Editing an antibody Fv against elongation factor 1-beta

The target was elongation factor 1-beta from the TACK group of archaea.

Target sequence: MALINIIYKIMPSEPGEELASKIVSSIRDRVKSLNATLRDYKIEPLAFGLYTIKVLFTVPEEDDNVIDSLEDILRNTSGVSSIEVVGMTRL

Starting heavy and light chains, each numbered sequentially: VH: QVQLQQSGAELVRPGASVTLSCKASGYNIRNKPIHWVKQTPVHGLEWIGTIVPGVGFIAYNQKFKGKAILTAGKSSSTAYMELRSLTSEDSAVYYCTGFYGDDQYWGQGTLVTVSA VL: DVVMTQTPLSLPVSLGDQASISCRSSQSSQDLFDPPLLHWYLQKPGQSPNLLIYKTSDLMSGVPDRFSGSGSGTDFTLKISRVEAEDLGVYFCSQEGMNSTTFGGGTKLEIK

Here is the predicted structure of the unmutated complex.
């Protein structure tokens, strides 16, 4: 059973580190039912008070449904403007 | 019978562009990385970039940004690499490679010769 | 950028010899988001590269147990306990990150 690591970059809809932290907490709660593990995250300043969020997930390689569900959760989390995959590796 | 089949050899002139293809048989490439690798006697193996078509992920080696453009055709299970503004430095064998299950598959390689 | 340095560039052997090939990366990933995955490939003449060892020490299916891989941090080694004719060719290491891959320069294993 092969696993993959995926890094998503998440752009919050508004400035502020507190919103970025709330987004991460919401994502952690909302993904509990998926076969996906939030391994770590980073909140990094971008510009003009905006922050970017990077989240590292581990998921089963053969389960496209988990990837699709994860992306839906990330896109639909309150305060999220957009998501983008910025890294992927097979474990 | 999983296979990556690459397009045939190319003889091209400097300044032209060429598009190489890598067709996956026996699996689909939607959520699977396809890597492109350049091989020359001088530099050995060089990673050009990676595409994961279904998730929209593309990463390039900085050396090849602007030189190589990676795309994929979902319905045909084919990955493509365009090489632009060709020079003699682009003469090489180009490979595609990716995993299916526990095995890594390599295409047979495509020879590109850039000659005036 | 990561630079992978392989030594030696050429390794002449007699059949039955032990062989050892070194691979050193210019940096060890300290970031959870860029874990080091170190692999070894063999390219025989006229063939595509073939993955031998995945993630430092995991032999791929069909690879004889005379091959072994070890290492950590920035220093990695591939060993062949008894070289056979089918082992001749060029060995490459690679380091795979989340959005990049770097190959070593290669080591040619050849008969003295």
């Amino acid at each position: 059973m092969a696993l993959i690591n995926i890094i998503y970059k998440i752009m919050p809809s508004e400035p502020g580190e507190e919103l970025a932290s709330k987004i991460v907490s919401s994502i952690r709660d909302r993904v509990k039912s998926l076969n996906a593990t939030l391994r770590d995250y980073k909140i990094e300043p971008l510009a003009f008070g905006l922050y970017t969020i990077k989240v590292l997930f581990t998921v089963p390689e053969e389960d496209d449904n988990v990837i699709d569900s994860l992306e839906d959760i990330l896109r639909n989390t309150s305060g999220v403007s957009s998501i983008e995959v910025v890294g992927m590796t097979r474990l | 019978q999983v296979q990556l089949q690459q397009s045939g050899a190319e003889l091209v002139r400097p300044g032209a562009s060429v598009t190489l293809s890598c067709k996956a048989s026996g699996y689909n490439i939607r959520n699977k990385p396809i890597h492109w690798v350049k091989q020359t006697p001088v530099h050995g193996l060089e990673w050009i970039g990676t595409i994961v078509p279904g998730v929209g992920f593309i990463a390039y080696n900085q050396k090849f940004k602007g030189k190589a453009i990676l795309t994929a055709g979902k319905s045909s299970s084919t990955a493509y690499m365009e090489l632009r503004s060709l020079t003699s430095e682009d003469s090489a064998v180009y490979y595609c490679t990716g995993f299916y299950g526990d095995d890594q598959y390599w295409g047979q390689g495509t020879l590109v010769t850039v000659s005036a | 950028d990561v630079v992978m340095t392989q030594t030696p560039l050429s390794l002449p052997v007699s059949l039955g010899d032990q062989a050892s090939i070194s691979c050193r990366s210019s940096q060890s990933s300290q970031d959870l988001f860029d874990p080091p995955l170190l692999h070894w490939y063999l390219q025989k003449p006229g063939q595509s590269p073939n993955l031998l060892i995945y993630k430092t020490s995991d032999l791929m299916s069909g690879v004889p147990d005379r091959f072994s891989g070890s290492g950590s941090g920035t220093d990695f080694t591939l060993k062949i306990s008894r070289v056979e004719a089918e082992d001749l060719g060029v060995y490459f290491c690679s380091q795979e990150g989340m959005n990049s891959t770097t190959f070593g320069g290669g080591t040619k294993l050849e008969i003295k």

All structures and binding changes described here were predicted by computation, not observed in experiments.

Design 1. With heavy R30K, the predicted interaction kept about the strength of the parent sequence, at this point the starting antibody. In CDR-H1, the arginine had formed salt bridges with D64 and D68 on a target helix, whereas lysine reached only D68. A positive charge paired with D68 apparently served about as well. The edit was not retained.

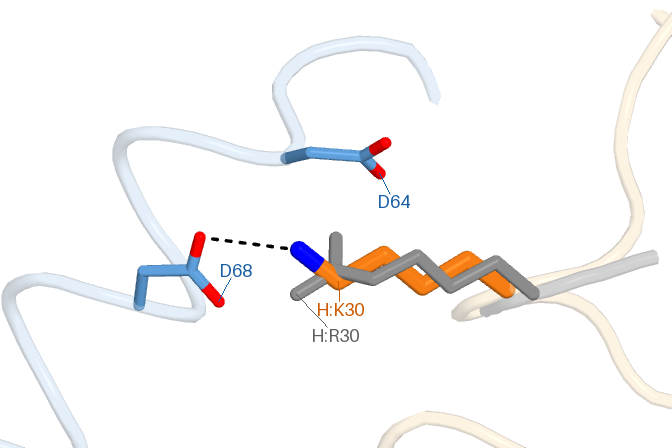
Heavy R30K is shown with target D64 and D68, with the old side chain in gray, the new one in orange and target residues in blue. These views use one predicted model apiece and draw its polar contacts as dashes; the text follows the consensus of the predictions, so the two can differ.

Design 2. The heavy V52I edit pushed predicted binding sharply downward and was discarded. Valine at this CDR-H2 position had rested against M88 on a target strand. Isoleucine is only one methylene group larger, yet the variant could not be placed reliably on the target. The fit against the methionine may have left no spare room, although there was no dependable structure to confirm a clash.

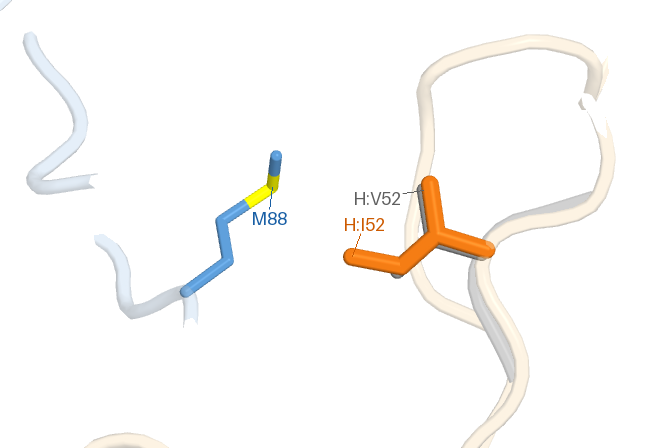
Heavy V52I is shown with target M88.

Design 3. Heavy K32Y signaled a large loss of predicted affinity. The CDR-H1 lysine had formed salt bridges with target E61 and E62. Tyrosine lay against the same glutamates but could not balance their charge, and neighboring heavy N31 no longer packed against target D64. This acidic patch seemed to need a positive partner more than added surface, and the lysine stayed.

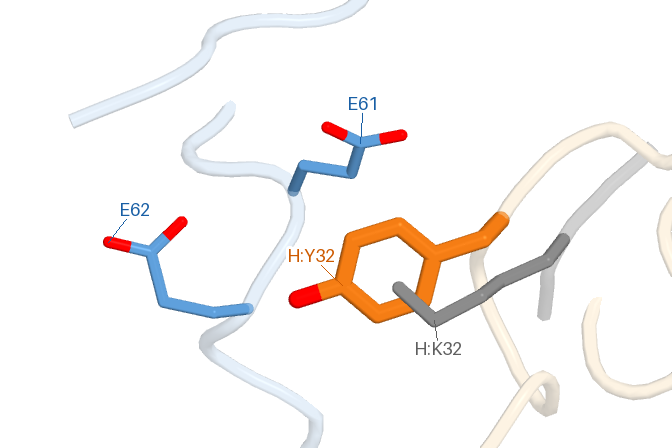
Heavy K32Y is shown with target E61 and E62.

Design 4. The light E96D variant roughly matched the parent sequence in modeled binding strength. The glutamate in CDR-L3 had only grazed target T89, and the shorter aspartate made no lasting contact. With the charge conserved and only a marginal contact given up, there was probably little to lose. The parent sequence was unchanged.

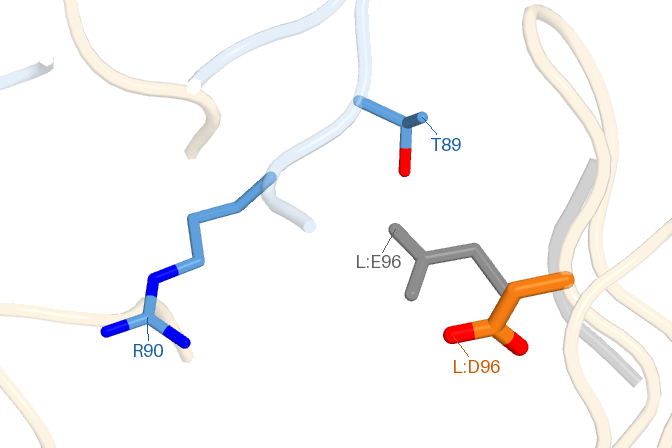
Light E96D is shown with target T89 and R90.

Design 5. Together, heavy G101T and light G97D lowered predicted binding, and neither was kept. In CDR-H3, threonine preserved the glycine's backbone hydrogen bond to target R90. In CDR-L3, the glycine had brushed target M88 and T89, and aspartate brushed only T89. These small differences did not explain the loss. Replacing glycine can strain a loop, but neither edit was tested alone.

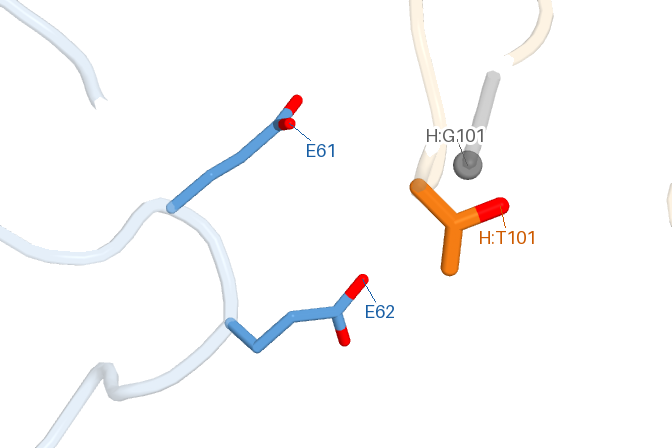
Heavy G101T is shown with target E61 and E62.

Design 6. Light F33I brought a predicted drop in affinity and was set aside. The CDR-L1 phenylalanine had covered a broad target patch made of I7, D40, Y41, K42, K54, V55 and L56. Isoleucine held no stable contact with any of it. Hydrophobic character alone was evidently insufficient, perhaps because this shorter, beta-branched side chain could not reach the surface.

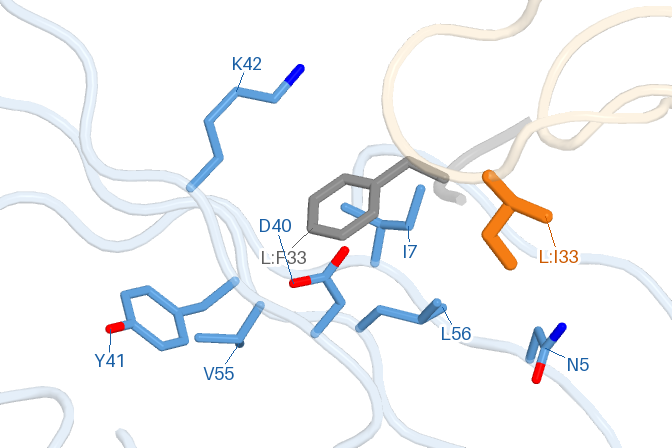
Light F33I is shown with target N5, I7, D40, Y41, K42, V55 and L56.

Design 7. With heavy N31Y and heavy P53Q, the predicted interaction gained strength over the parent sequence. The CDR-H1 asparagine had hydrogen-bonded to target D64 and lain against D64 and I67. Tyrosine extended along that helix to cover D68 as well, and its hydrogen bond went to D68. Position 53 in CDR-H2 had no persistent target contact as either proline or glutamine, while nearby heavy V55 lost touch with target M88. A ring with a hydroxyl plausibly suited the partly greasy, partly acidic helix, but the contributions of the edits were not separated. Both entered the parent sequence.

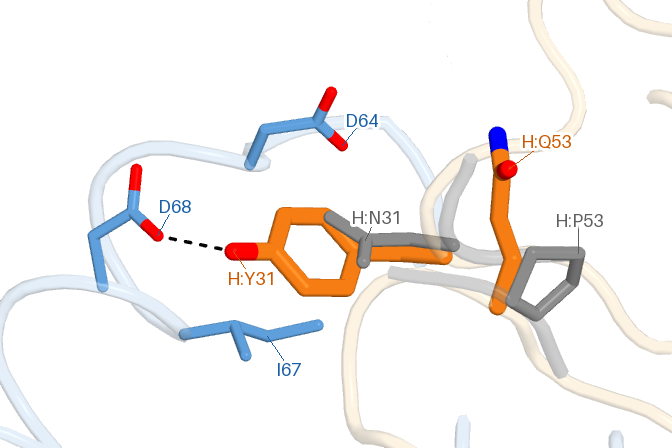
Heavy N31Y and heavy P53Q are shown with target D64, I67 and D68.

Design 8. Combining heavy F99E with light F33Q drove predicted binding far down, and both edits were dropped. Heavy F99 in CDR-H3 had lain against target R90, and light F33 had covered the patch around target I7 and L56. The variant yielded no trustworthy bound structure. Glutamate might in principle have paired with the arginine, but exchanging both rings for polar groups probably sacrificed too much packing. The share due to each edit was unknown.

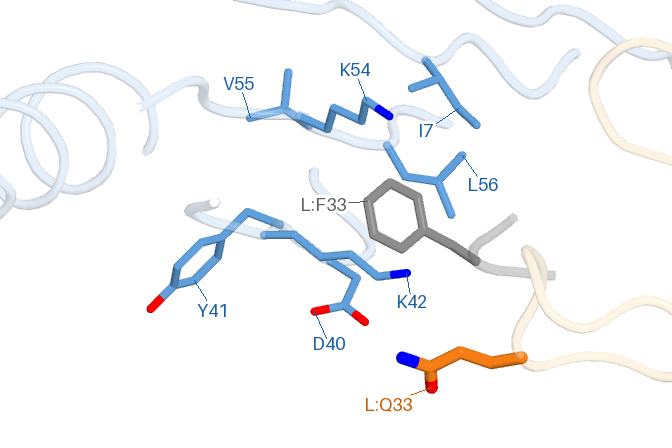
Light F33Q is shown with target I7, D40, Y41, K42, K54, V55 and L56, with the variant laid onto the earlier design's pose.

Design 9. Heavy F99W pointed to a gain in predicted affinity and was carried into the parent sequence. Like phenylalanine, tryptophan lay against target R90. Its larger, electron-rich ring system generally makes a good partner for arginine, through stacking and cation-pi attraction, which may account for the improvement. The gain came even though light K55 in CDR-L2 lost its contact with target L91.

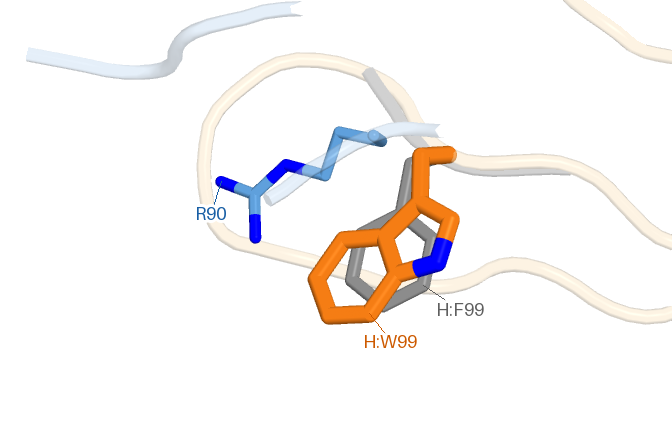
Heavy F99W is shown with target R90.

Design 10. The variant carrying light F33M and light M98Y made a weaker predicted interaction than the parent sequence and was not kept. Methionine at 33 still touched target D40, Y41, K54, V55 and L56, but missed I7 and K42, and light D31 lost its salt bridge to target K42. In CDR-L3, M98 had nestled across the target strands, touching N5, I6, I7, G87, M88 and T89. Tyrosine preserved the backbone-to-backbone hydrogen bond with target M88 but packed against only I7 and G87. Coverage had thus shrunk at both edited sites.

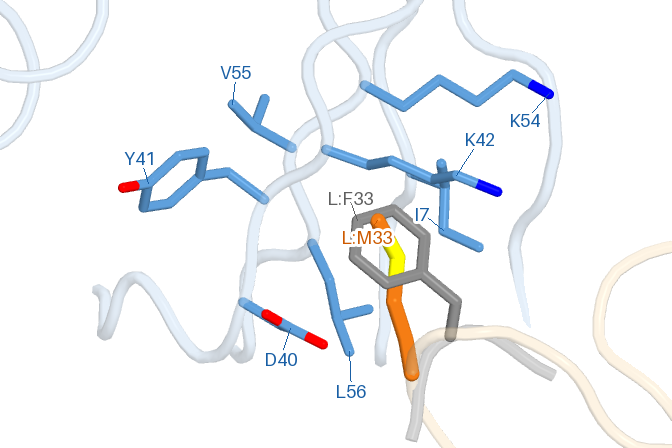
The light F33M edit of design 10 is shown with target I7, D40, Y41, K42, K54, V55 and L56.

Design 11. On its own, light F33M left predicted binding essentially where it was, and the phenylalanine stayed. Methionine reproduced the ring's contacts across the whole patch, including target I7 and K42. A long, flexible, nonpolar side chain could apparently do what isoleucine could not. The comparison suggested that the loss in design 10 came from light M98Y, alone or in combination, perhaps because a rigid ring followed the target strands less closely than methionine.

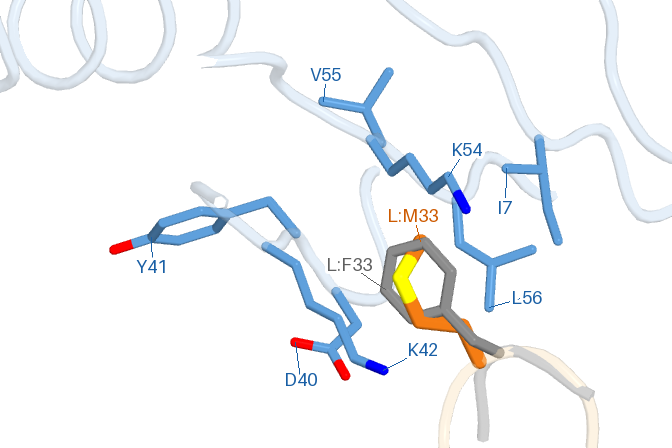
The light F33M edit of design 11 is shown with target I7, D40, Y41, K42, K54, V55 and L56.

Design 12. Light L32A registered as roughly neutral for predicted affinity and was not adopted. The CDR-L1 leucine had made no sustained contact with the target, and alanine merely grazed target L56. Light K55 regained its contact with target L91, without evident benefit. Trimming the leucine presumably cost little because it had not been supporting the interface directly.

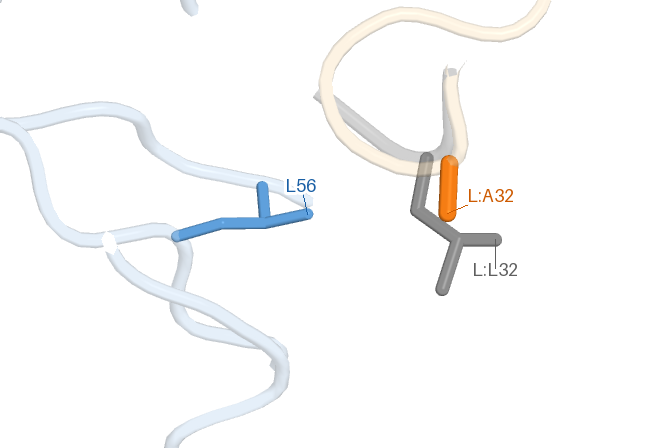
Light L32A is shown with target L56.

Design 13. With light Y54R, the computed interaction held about the strength of the parent sequence. This framework tyrosine had by then only skimmed target R90. Arginine added a hydrogen bond to the backbone of target L91, and light L37 also came against L91. However, the edit put a positive charge close to target R90, and heavy D102 lost its salt bridge to that residue. The gains and penalties may have canceled, and the tyrosine was retained.

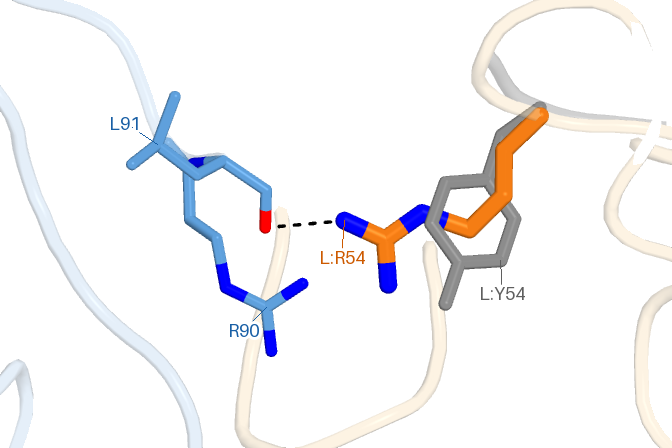
Light Y54R is shown with target R90 and L91.

Design 14. Light F33Y moved predicted binding downward and was rejected. Tyrosine left the phenylalanine's patch around target I7 and L56 and settled against target T89 and L91, hydrogen-bonding to T89. Heavy K32 gained a salt bridge to target D64 and a hydrogen bond to the backbone of E61, and light M98 gained a backbone hydrogen bond to target T89. Against this, light D31 lost its salt bridge to target K42, light E96 its hydrogen bond to target T89, and light M98 its contact with target N5. The hydroxyl may have fitted the original patch poorly, favoring a rearrangement whose new bonds did not repay the losses.

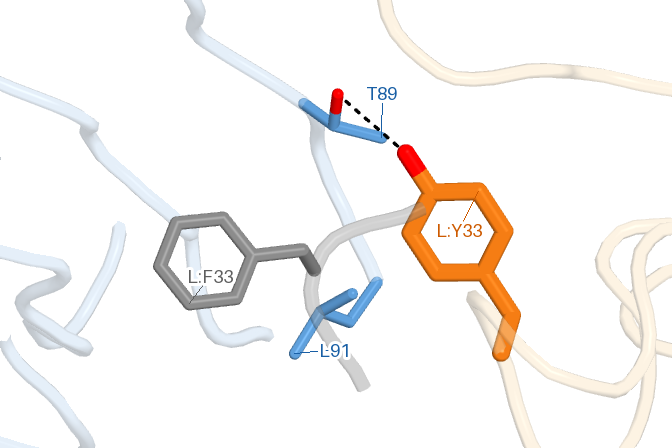
Light F33Y is shown with target T89 and L91, with the old binder laid onto the new pose.

Design 15. Heavy F57T indicated a steep fall in predicted affinity, so the phenylalanine remained. In CDR-H2, its ring had lain along target strand residues V85, V86, G87 and M88, whereas threonine made no lasting contact. Heavy R30 gained a salt bridge to target D64, and heavy P33 and I58 closed on target M88 and V85, respectively, while light D31 lost its salt bridge to target K42. A small polar residue probably could not replace a flat ring over this nonpolar stretch.

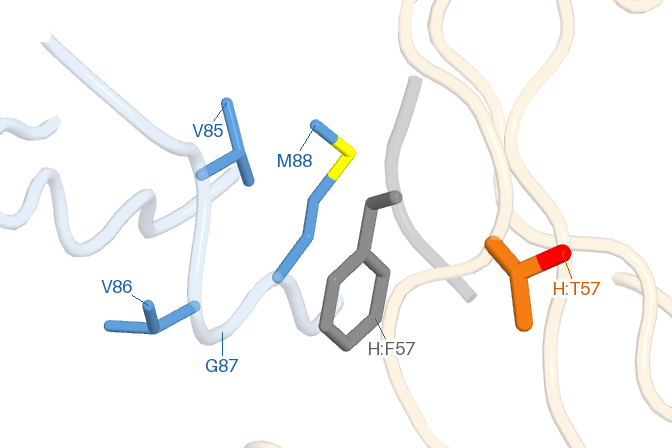
Heavy F57T is shown with target V85, V86, G87 and M88.

Design 16. With heavy P33D and heavy Y100F, the predicted interaction became much weaker than that of the parent sequence, and both edits were discarded. P33 in CDR-H1 had lightly touched target M88, and Y100 in CDR-H3 had lightly touched target E61. Neither replacement maintained a contact. Such faint contacts hardly explained so large a loss. A charge placed near the methionine may have been costly, but the missing tyrosine hydroxyl could also have mattered.

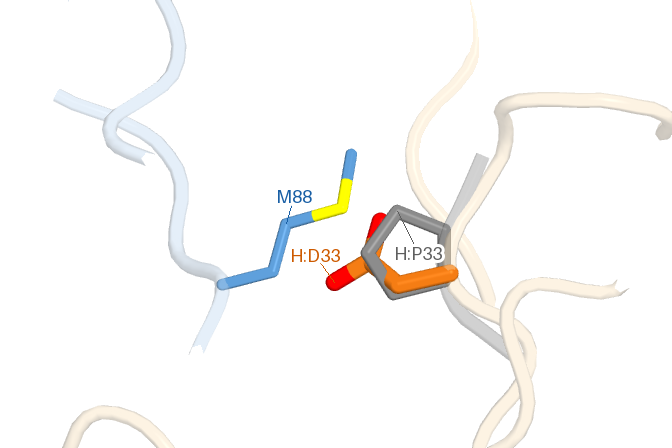
Heavy P33D is shown with target M88.

Design 17. The heavy P33L edit pushed predicted binding upward and was kept. Where proline had only grazed target M88, leucine packed against target T89, suggesting that a longer nonpolar side chain filled available space beside the strand. Light K55 recovered its contact with target L91, while light D31 lost its salt bridge to target K42 and light F33 lost contact with target V55.

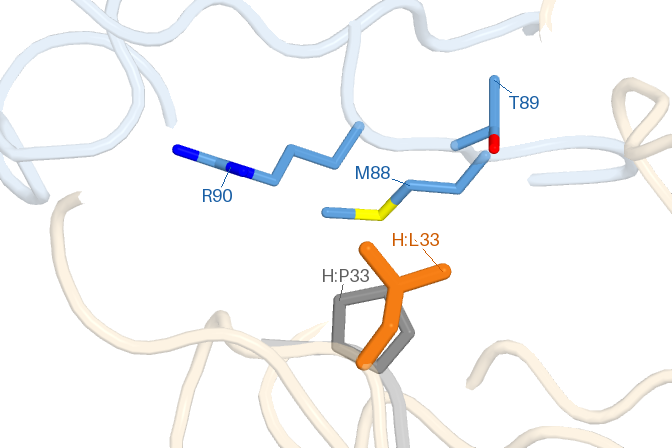
Heavy P33L is shown with target M88, T89 and R90.

Design 17 was the best overall, carrying heavy N31Y, P33L, P53Q and F99W with an unchanged light chain. It was predicted to bind far better than the starting antibody, and its interface was modeled with confidence.

Final sequences: VH: QVQLQQSGAELVRPGASVTLSCKASGYNIRYKLIHWVKQTPVHGLEWIGTIVQGVGFIAYNQKFKGKAILTAGKSSSTAYMELRSLTSEDSAVYYCTGWYGDDQYWGQGTLVTVSA VL: DVVMTQTPLSLPVSLGDQASISCRSSQSSQDLFDPPLLHWYLQKPGQSPNLLIYKTSDLMSGVPDRFSGSGSGTDFTLKISRVEAEDLGVYFCSQEGMNSTTFGGGTKLEIK

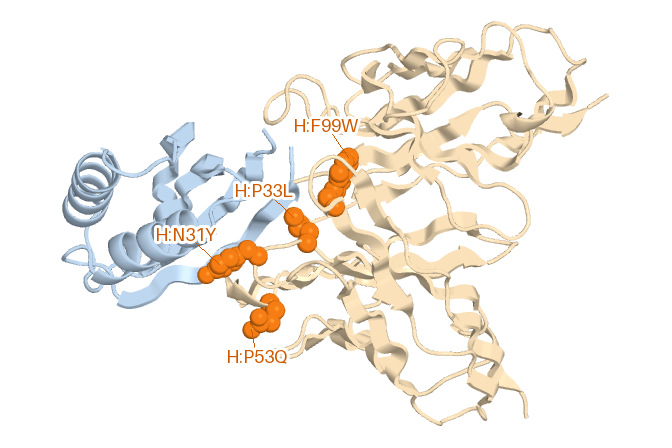
The whole final complex is shown with the target in pale blue, the binder in pale orange and the side chains that differ from the start as orange spheres.

The predictions favored a binder that covered the target's strand from V85 to R90 with well-fitted nonpolar side chains. Heavy F57 supplied a flat ring over V85 through M88, heavy V52 a compact contact with M88, and heavy L33 a longer reach to T89. Light M98 spanned this strand and the one bearing target N5 through I7, adding a backbone hydrogen bond to target M88. For target R90, the preferred partner was a large aromatic residue, heavy W99, accompanied by the backbone hydrogen bond from heavy G101.

On the target's acidic side, the predictions favored a positive charge at heavy 32 facing E61, and either arginine or lysine at heavy 30 facing D68. Heavy Y31, introduced together with Q53, covered the helix at target D64, I67 and D68. Light 33 fared best as phenylalanine or methionine, although its location was less certain, since in the final model it lay against target T89 and L91 instead of the patch around I7.

The predictions argued against enlarging heavy V52 to isoleucine, shrinking heavy F57 to threonine, removing the charge of heavy K32, or placing isoleucine or tyrosine at light 33. Tyrosine at light 98 was also suspect. Acidic residues at heavy 33, heavy 99 and light 97 appeared only in paired edits that lowered predicted binding, so the case for avoiding them was less direct.